Scientist: One glutamate on this target stands out, because four nanobody residues crowd around it. The target is a DNA-binding MarR family transcriptional regulator from Eubacteriales.
Target sequence: MTVAQFGVLEILYHKGDLRICDIIERTLSTGGNMTVVIDNLEKEGLVGRYSDPNDRRASLISITEKGKKLVEEIFPKHVENISEIFDVLSSEEKQSLIKLLKKVSGVEI
Starting nanobody: QVQLQESGGGLVQAGGSLRLSCAASGSIAGSIELTWYRQAPGKQREWVATMDRDGTLYYASSVEGRFTLSRDNAKNTVYLQMNSLKPEDTAVYYCNLLSPKGRYWGQGTQVTVSS

Co-folded model of the target and the binder:
């Protein structure tokens, strides 16, 4: 699973059903790239698409229960993988890196 | 477009069985997902069981081995067979259909399991 695919699943998991344009806005991705990402997720049964009741020309994208399960399983692995990547750093170096990443992301320490 | 109506709920003693039905007013063929949820008083809605597009069945761990999901396309109906019921299974049970035409919810059916 790519980072882009996981980002789509995560957004749908928390926000519910969305149009492709809403997903693009929330992920800061391009429309063409996002269509491919969503098509691949649908092939894997991780999302479904249905007609928007307010606009028959548009579709809503919905995370499936299979997709929700995958999000819930990957979240602990994601945190664990980050820890493993930075094992070459001392505890002090890890804390410094975390503080810098939070500053860049806009999260207050 | 499609309306869903749950039935088959009621009061049953612990260890008993119920079969819930979810009747659709239109075709359920080509469904993406057929799901049962439940909501106990004062709790968040909980996923129970799902049948995906390929007919693969998934169950919450709390009900696996006791509940069986099935469907009858000729009657446009989904079933949840609930065996070995426990007081913790007490809830309003909702069915949900996700299809290319839309997402639909039933109004729910009450299941009460007495100890």
């Amino acid at each position: 699973m790519t980072v882009a695919q996981f980002g789509v699943l995560e957004i749908l998991y928390h926000k519910g059903d969305l149009r492709i344009c809403d997903i693009i806005e929330r992920t800061l991705s391009t429309g063409g790239n996002m269509t491919v990402v969503i098509d691949n997720l649908e092939k894997e049964g991780l999302v479904g698409r249905y007609s928007d009741p307010n606009d028959r020309r548009a579709s809503l994208i919905s995370i499936t229960e299979k997709g929700k399960k995958l999000v819930e399983e990957i979240f602990p692995k994601h945190v664990e993988n980050i820890s493993e990547i930075f094992d070459v750093l001392s505890s002090e170096e890890k804390q410094s890196l975390i503080k810098l990443l939070k500053k860049v992301s806009g999260v207050e320490i | 477009q499609v309306q869903l109506q749950e039935s088959g709920g009621g009061l049953v003693q612990a260890g008993g069985s119920l079969r819930l039905s979810c009747a659709a007013s239109g075709s359920i063929a080509g469904s993406i997902e057929l799901t049962w949820y439940r909501q106990a008083p004062g709790k968040q809605r909980e996923w129970v069981a799902t049948m995906d597009r390929d007919g693969t069945l998934y169950y919450a761990s709390s009900v696996e081995g006791r509940f069986t999901l099935s469907r009858d396309n000729a009657k446009n109906t989904v079933y949840l067979q609930m065996n070995s019921l426990k007081p913790e299974d007490t809830a309003v049970y909702y069915c949900n259909l996700l299809s290319p035409k839309g997402r639909y919810w039933g109004q729910g059916t009450q299941v009460t399991v007495s100890s």
Counting straight along each chain, that glutamate is E65. What holds the nanobody there?

Colleague: The binder's E33, Y37, W47 and T50 all pack against it. E33 also hydrogen-bonds to E65's backbone, and Y37 hydrogen-bonds to E65. Nearby, I32 rests on the target's G48, and CDR3 covers the strands: L98 sits on Y50, P100 shares a backbone-to-backbone hydrogen bond with S51, and R103 pairs with D17 while touching Y50 and S62. All of this, structures and binding effects alike, is calculated; none of it has been measured.

Scientist: The first step is in CDR3: S to Y at position 99 with G to E at position 102. What happens?

Colleague: The pair is a much poorer predicted binder, so the baseline stays. S99 only brushes the target's R49 and Y50, and G102 only brushes Y50. Both replacements are far bulkier, which may be hard to fit here. The model offers no reliable pose, so new contacts can't be read.

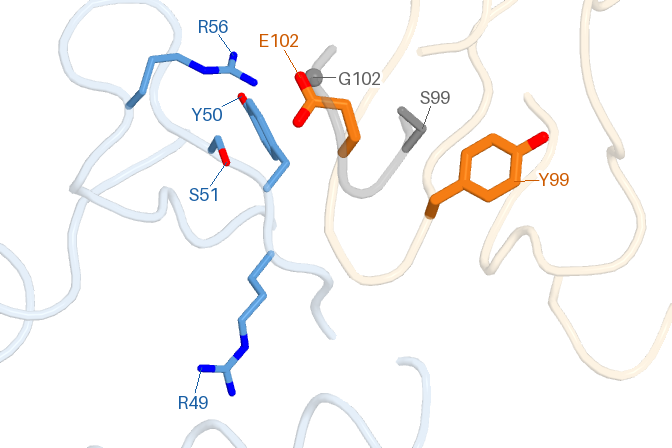
Close-up of S to Y at position 99 and G to E at position 102, old side chains gray, new ones orange, and target residues R49, Y50, S51 and R56 blue. Throughout, dashed lines are the polar contacts of just the one model drawn; the text follows the consensus of the predictions, so the two can differ.

Scientist: Next, P to I at position 100 and R to E at position 103?

Colleague: Predicted binding is far weaker, and the baseline is kept. R103 has a salt bridge with the target's D17; E would put a negative charge near another negative charge, a likely source of trouble. P100's backbone bond with S51 is also at stake, but without a dependable pose its fate is unknown.

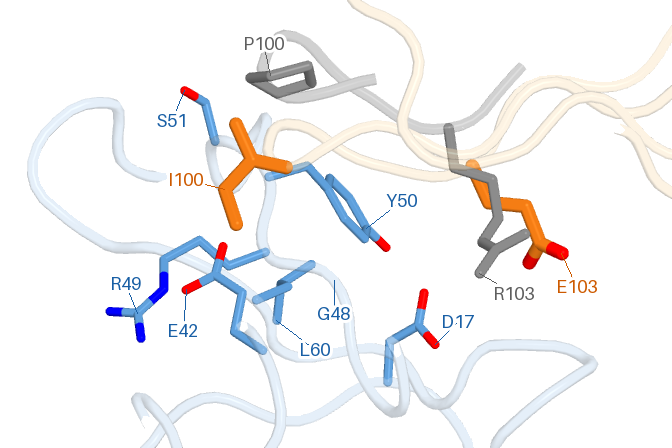
Close-up of P to I at position 100 and R to E at position 103, laid onto the earlier design's pose, with target residues D17, E42, G48, R49, Y50, S51 and L60.

Scientist: And L to Y at position 98 with P to L at position 100?

Colleague: This step is predicted to be strongly deleterious, and the baseline doesn't move. L98 is the greasy contact on the target's Y50, and Y is larger and more polar, so it may not settle in the same place. The pose is too uncertain to show which change does the harm.

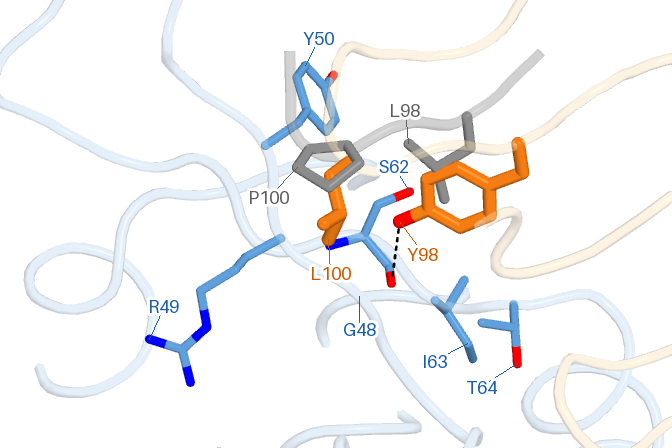
Close-up of L to Y at position 98 and P to L at position 100, with target residues G48, R49, Y50, S62, I63 and T64.

Scientist: What about Y to L at position 58, in CDR2, together with L to D at position 98?

Colleague: Predicted binding is sharply reduced; the baseline remains. Y58 merely grazes the target's K66, whereas L98 packs on Y50. Swapping that greasy side chain for a charged one probably costs more, though the two changes aren't separated and the pose is unreliable.

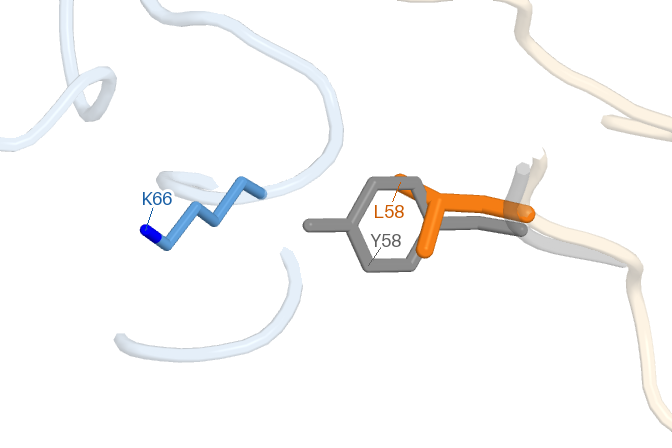
Close-up of Y to L at position 58, laid onto the earlier design's pose, with target residue K66.

Scientist: Then L to S at position 98 and S to G at position 99?

Colleague: A far poorer predicted binder, so nothing is carried forward. S is small and polar, and it likely gives up much of L98's greasy surface against Y50. Again, no pose is firm enough to confirm that.

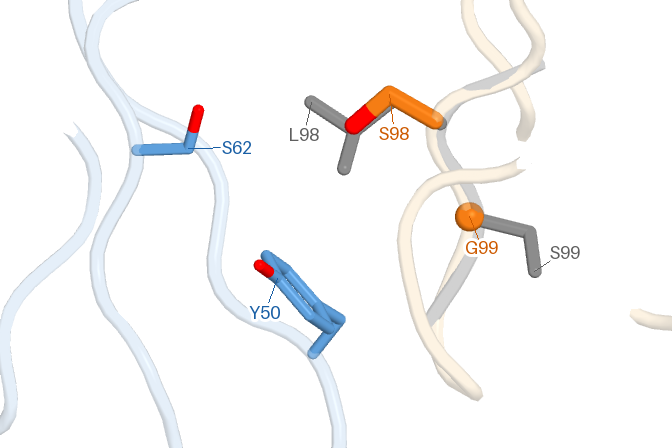
Close-up of L to S at position 98 and S to G at position 99, laid onto the earlier design's pose, with target residues Y50 and S62.

Scientist: Now S to G at position 99 by itself?

Colleague: It is predicted to weaken binding, though less drastically, and the baseline stands. The contacts don't explain it: G99 still grazes R49 and Y50, and R103 even gains a hydrogen bond to the backbone of the target's I63. Since G99 alone does less damage than the previous pair, the loss of L98 probably matters there too.

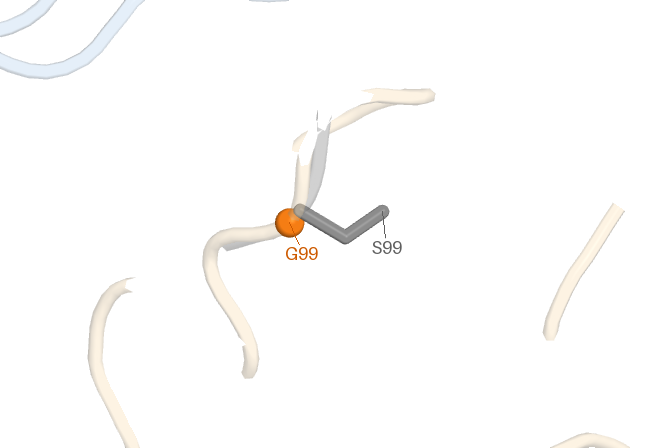
Close-up of S to G at position 99, with no target residue near enough to be drawn.

Scientist: Moving to CDR2, T to F at position 50, alone?

Colleague: Predicted binding is improved, and F50 joins the baseline. T50 touches only the target's E65; F50 covers both E65 and K66, plausibly because its aromatic ring is much larger. Around it, E33 gains a hydrogen bond to K66's backbone and D52 forms a salt bridge with K66. R103 drops its salt bridge with D17 but bonds to I63's backbone.

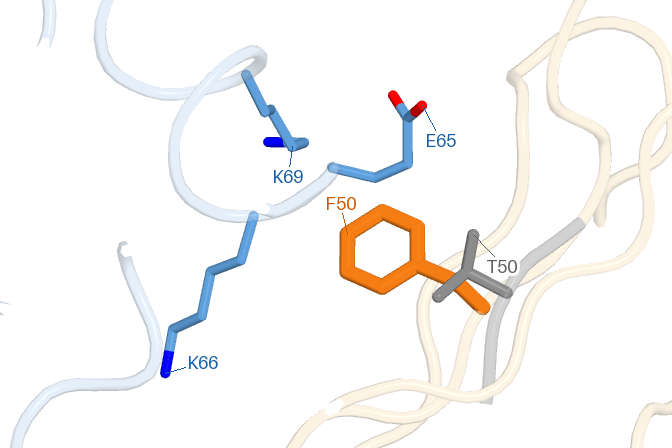
Close-up of T to F at position 50, with target residues E65, K66 and K69.

Scientist: With F50 in place, S to Y at position 31 and R to N at position 53?

Colleague: The pair is a better predicted binder, and both changes enter the baseline. In CDR2, R53 hydrogen-bonds to the backbone of the target's E42; N53 bonds to K43's backbone instead. N is shorter and uncharged but still polar, which may suit this spot. Position 31, in CDR1, has no steady target contact before or after, so its share is unclear.

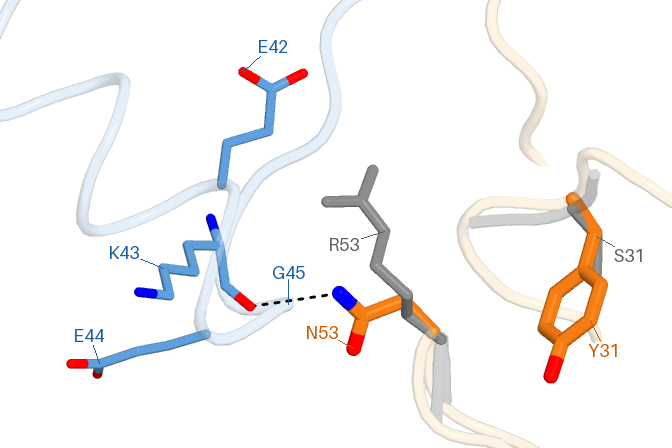
Close-up of S to Y at position 31 and R to N at position 53, with target residues E42, K43, E44 and G45.

Scientist: E to F at position 33 and R to L at position 103?

Colleague: Predicted to be highly deleterious; the baseline is unchanged. E33 packs on T64 and E65 and hydrogen-bonds to the backbones of E65 and K66, while R103 bonds to S62 and to I63's backbone. Neither F nor L has a side chain that can form such bonds, a likely reason for the drop. The pose is not trustworthy, and the blame can't be divided.

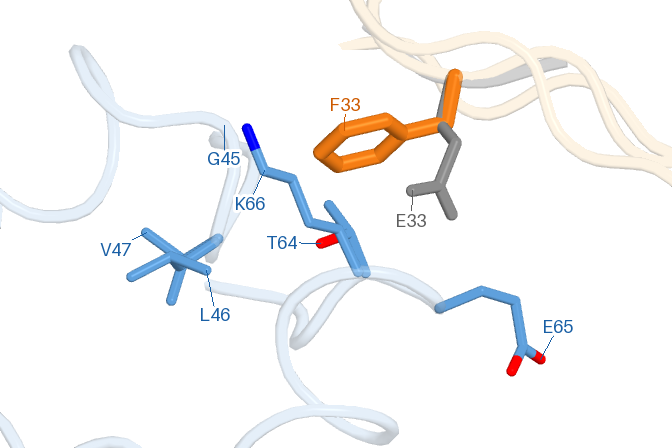
Close-up of E to F at position 33, laid onto the earlier design's pose, with target residues G45, L46, V47, T64, E65 and K66.

Scientist: How about I to N at position 32 with P to T at position 100?

Colleague: This is a poorer predicted binder, and the baseline holds. N32 still rests on the target's G48, but T100 loses the backbone bond with S51 and just skims R49, Y50 and S51. That lost bond may be the main cost, even though L98 picks up contact with S62.

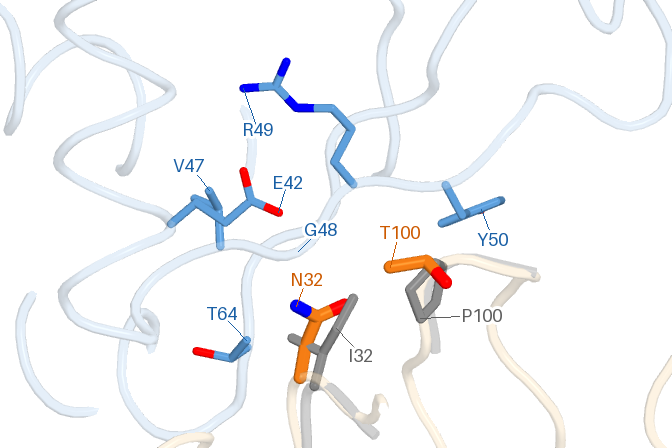
Close-up of I to N at position 32 and P to T at position 100, with target residues E42, V47, G48, R49, Y50 and T64.

Scientist: N to H at position 53 and G to E at position 102?

Colleague: Predicted binding is much weaker, so N53 and G102 stay. The contacts offer no explanation: H53 keeps the bond to K43's backbone and adds packing on E44 and G45, while E102 lies near Y50 and R56.

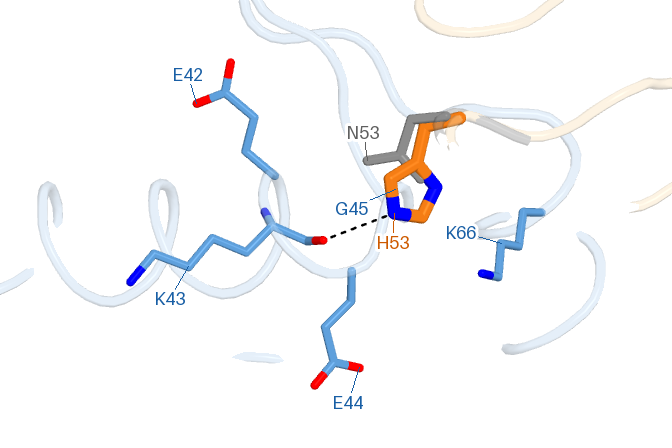
Close-up of N to H at position 53, with target residues E42, K43, E44, G45 and K66.

Scientist: F to T at position 50, plus N to R at position 53?

Colleague: Predicted binding is greatly reduced, and the baseline keeps F50 and N53. T50 retreats to E65 alone, and the links from E33 and D52 to the target's K66 vanish. The smaller side chain probably accounts for part of the loss. R53 bonds to the backbones of E42 and K43, and R103 regains D17 and Y50, yet that doesn't rescue the design.

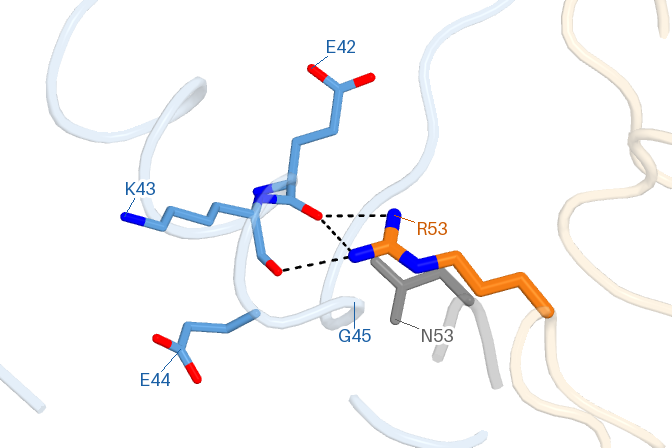
Close-up of N to R at position 53, with target residues E42, K43, E44 and G45.

Scientist: G to D at position 30 and R to K at position 103?

Colleague: The step is predicted to strengthen binding, and both changes are carried forward. K103 forms a salt bridge with the target's D17, packs on Y50 and keeps the bond to S62, giving up the one to I63's backbone. Opposite charges at D17 likely help. D30 makes no steady contact, so its part is unknown.

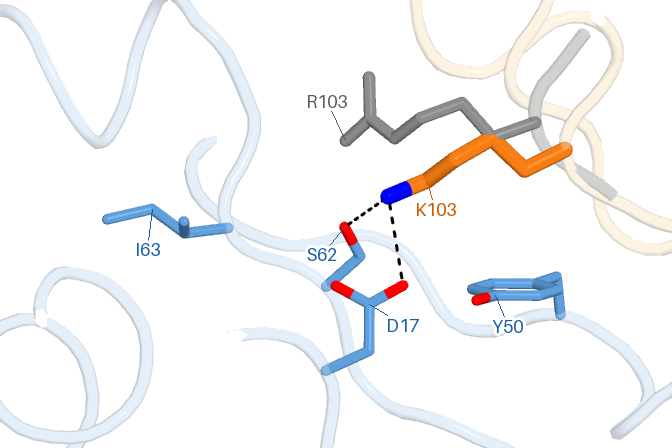
Close-up of R to K at position 103, with target residues D17, Y50, S62 and I63.

Scientist: Y to F at position 58 with P to E at position 100?

Colleague: A much poorer predicted binder; the baseline stays. Yet F58 packs on the target's K69 just as Y58 does, and E100 keeps the backbone bond with S51. The listed contacts simply don't account for the fall.

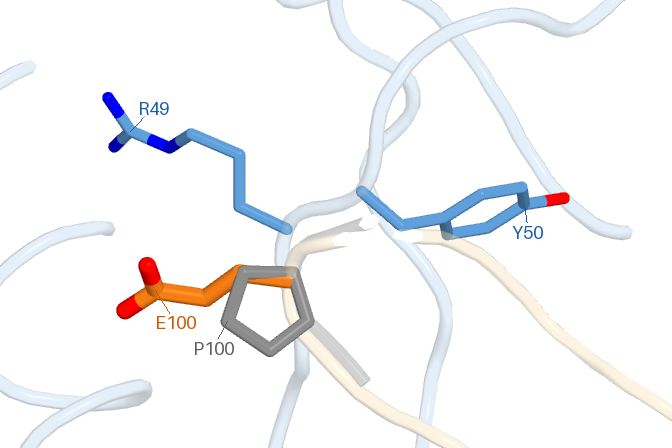
Close-up of P to E at position 100, with target residues R49 and Y50.

Scientist: I to H at position 32 and K to T at position 101?

Colleague: Predicted to be neutral overall, so the baseline isn't replaced. H32 holds G48, reaches E42 and hydrogen-bonds to R49's backbone, and L98 gains S62. T101 brushes Y50 and S51, where K101 brushes S51 and R56. The added contacts bring no net gain, and nothing here says why.

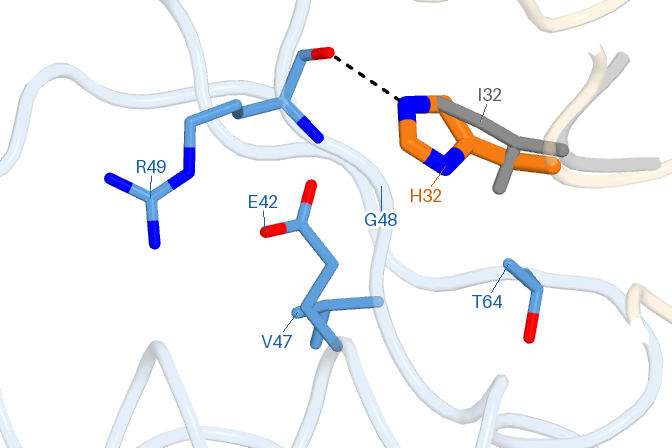
Close-up of I to H at position 32, with target residues E42, V47, G48, R49 and T64.

Scientist: And F to T at position 50 with S to T at position 99?

Colleague: Predicted binding is far weaker, and the baseline is retained. T99 grazes R49 and Y50 as S99 does, but T50 no longer reaches K66, and E33 and D52 lose their bonds to it. The smaller side chain at position 50 is the likelier cause.

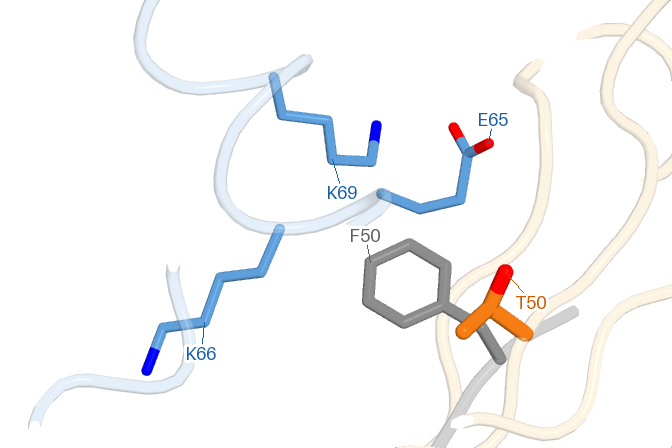
Close-up of F to T at position 50, with target residues E65, K66 and K69.

Scientist: So which design is best overall?

Colleague: The baseline with D30, Y31, F50, N53 and K103, a far better predicted binder than the start.
Final nanobody: QVQLQESGGGLVQAGGSLRLSCAASGSIADYIELTWYRQAPGKQREWVAFMDNDGTLYYASSVEGRFTLSRDNAKNTVYLQMNSLKPEDTAVYYCNLLSPKGKYWGQGTQVTVSS

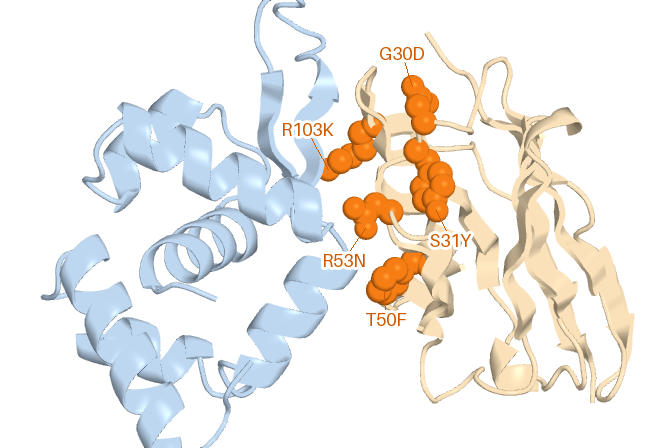
The whole final complex, target pale blue and nanobody pale orange, with the side chains that differ from the start as orange spheres.

Scientist: What does this target want from a binder?

Colleague: The predictions favor a large aromatic at position 50, covering E65 and K66. That is the clearest lesson, because T to F was tried alone. E33 and D52 support it with polar or charged links to K66, and Y37 and W47, never varied, also hold E65.

At position 103 they favor a positive charge facing D17; E and L both came in losing pairs. Position 98 seems to want greasy L against Y50, since Y, D and S all fared badly, though always with a partner. P looks best at position 100. Its backbone bond to S51 isn't sufficient, as E kept it and still did poorly.

Small, polar N suits position 53, at K43's backbone, while S99 is better left alone than cut to G. E at position 102 is best avoided, with the caveat that it was only tested in pairs. Position 32 seems more forgiving, since H was tolerated alongside T101. For positions 30, 31 and 58, the separate effects remain open.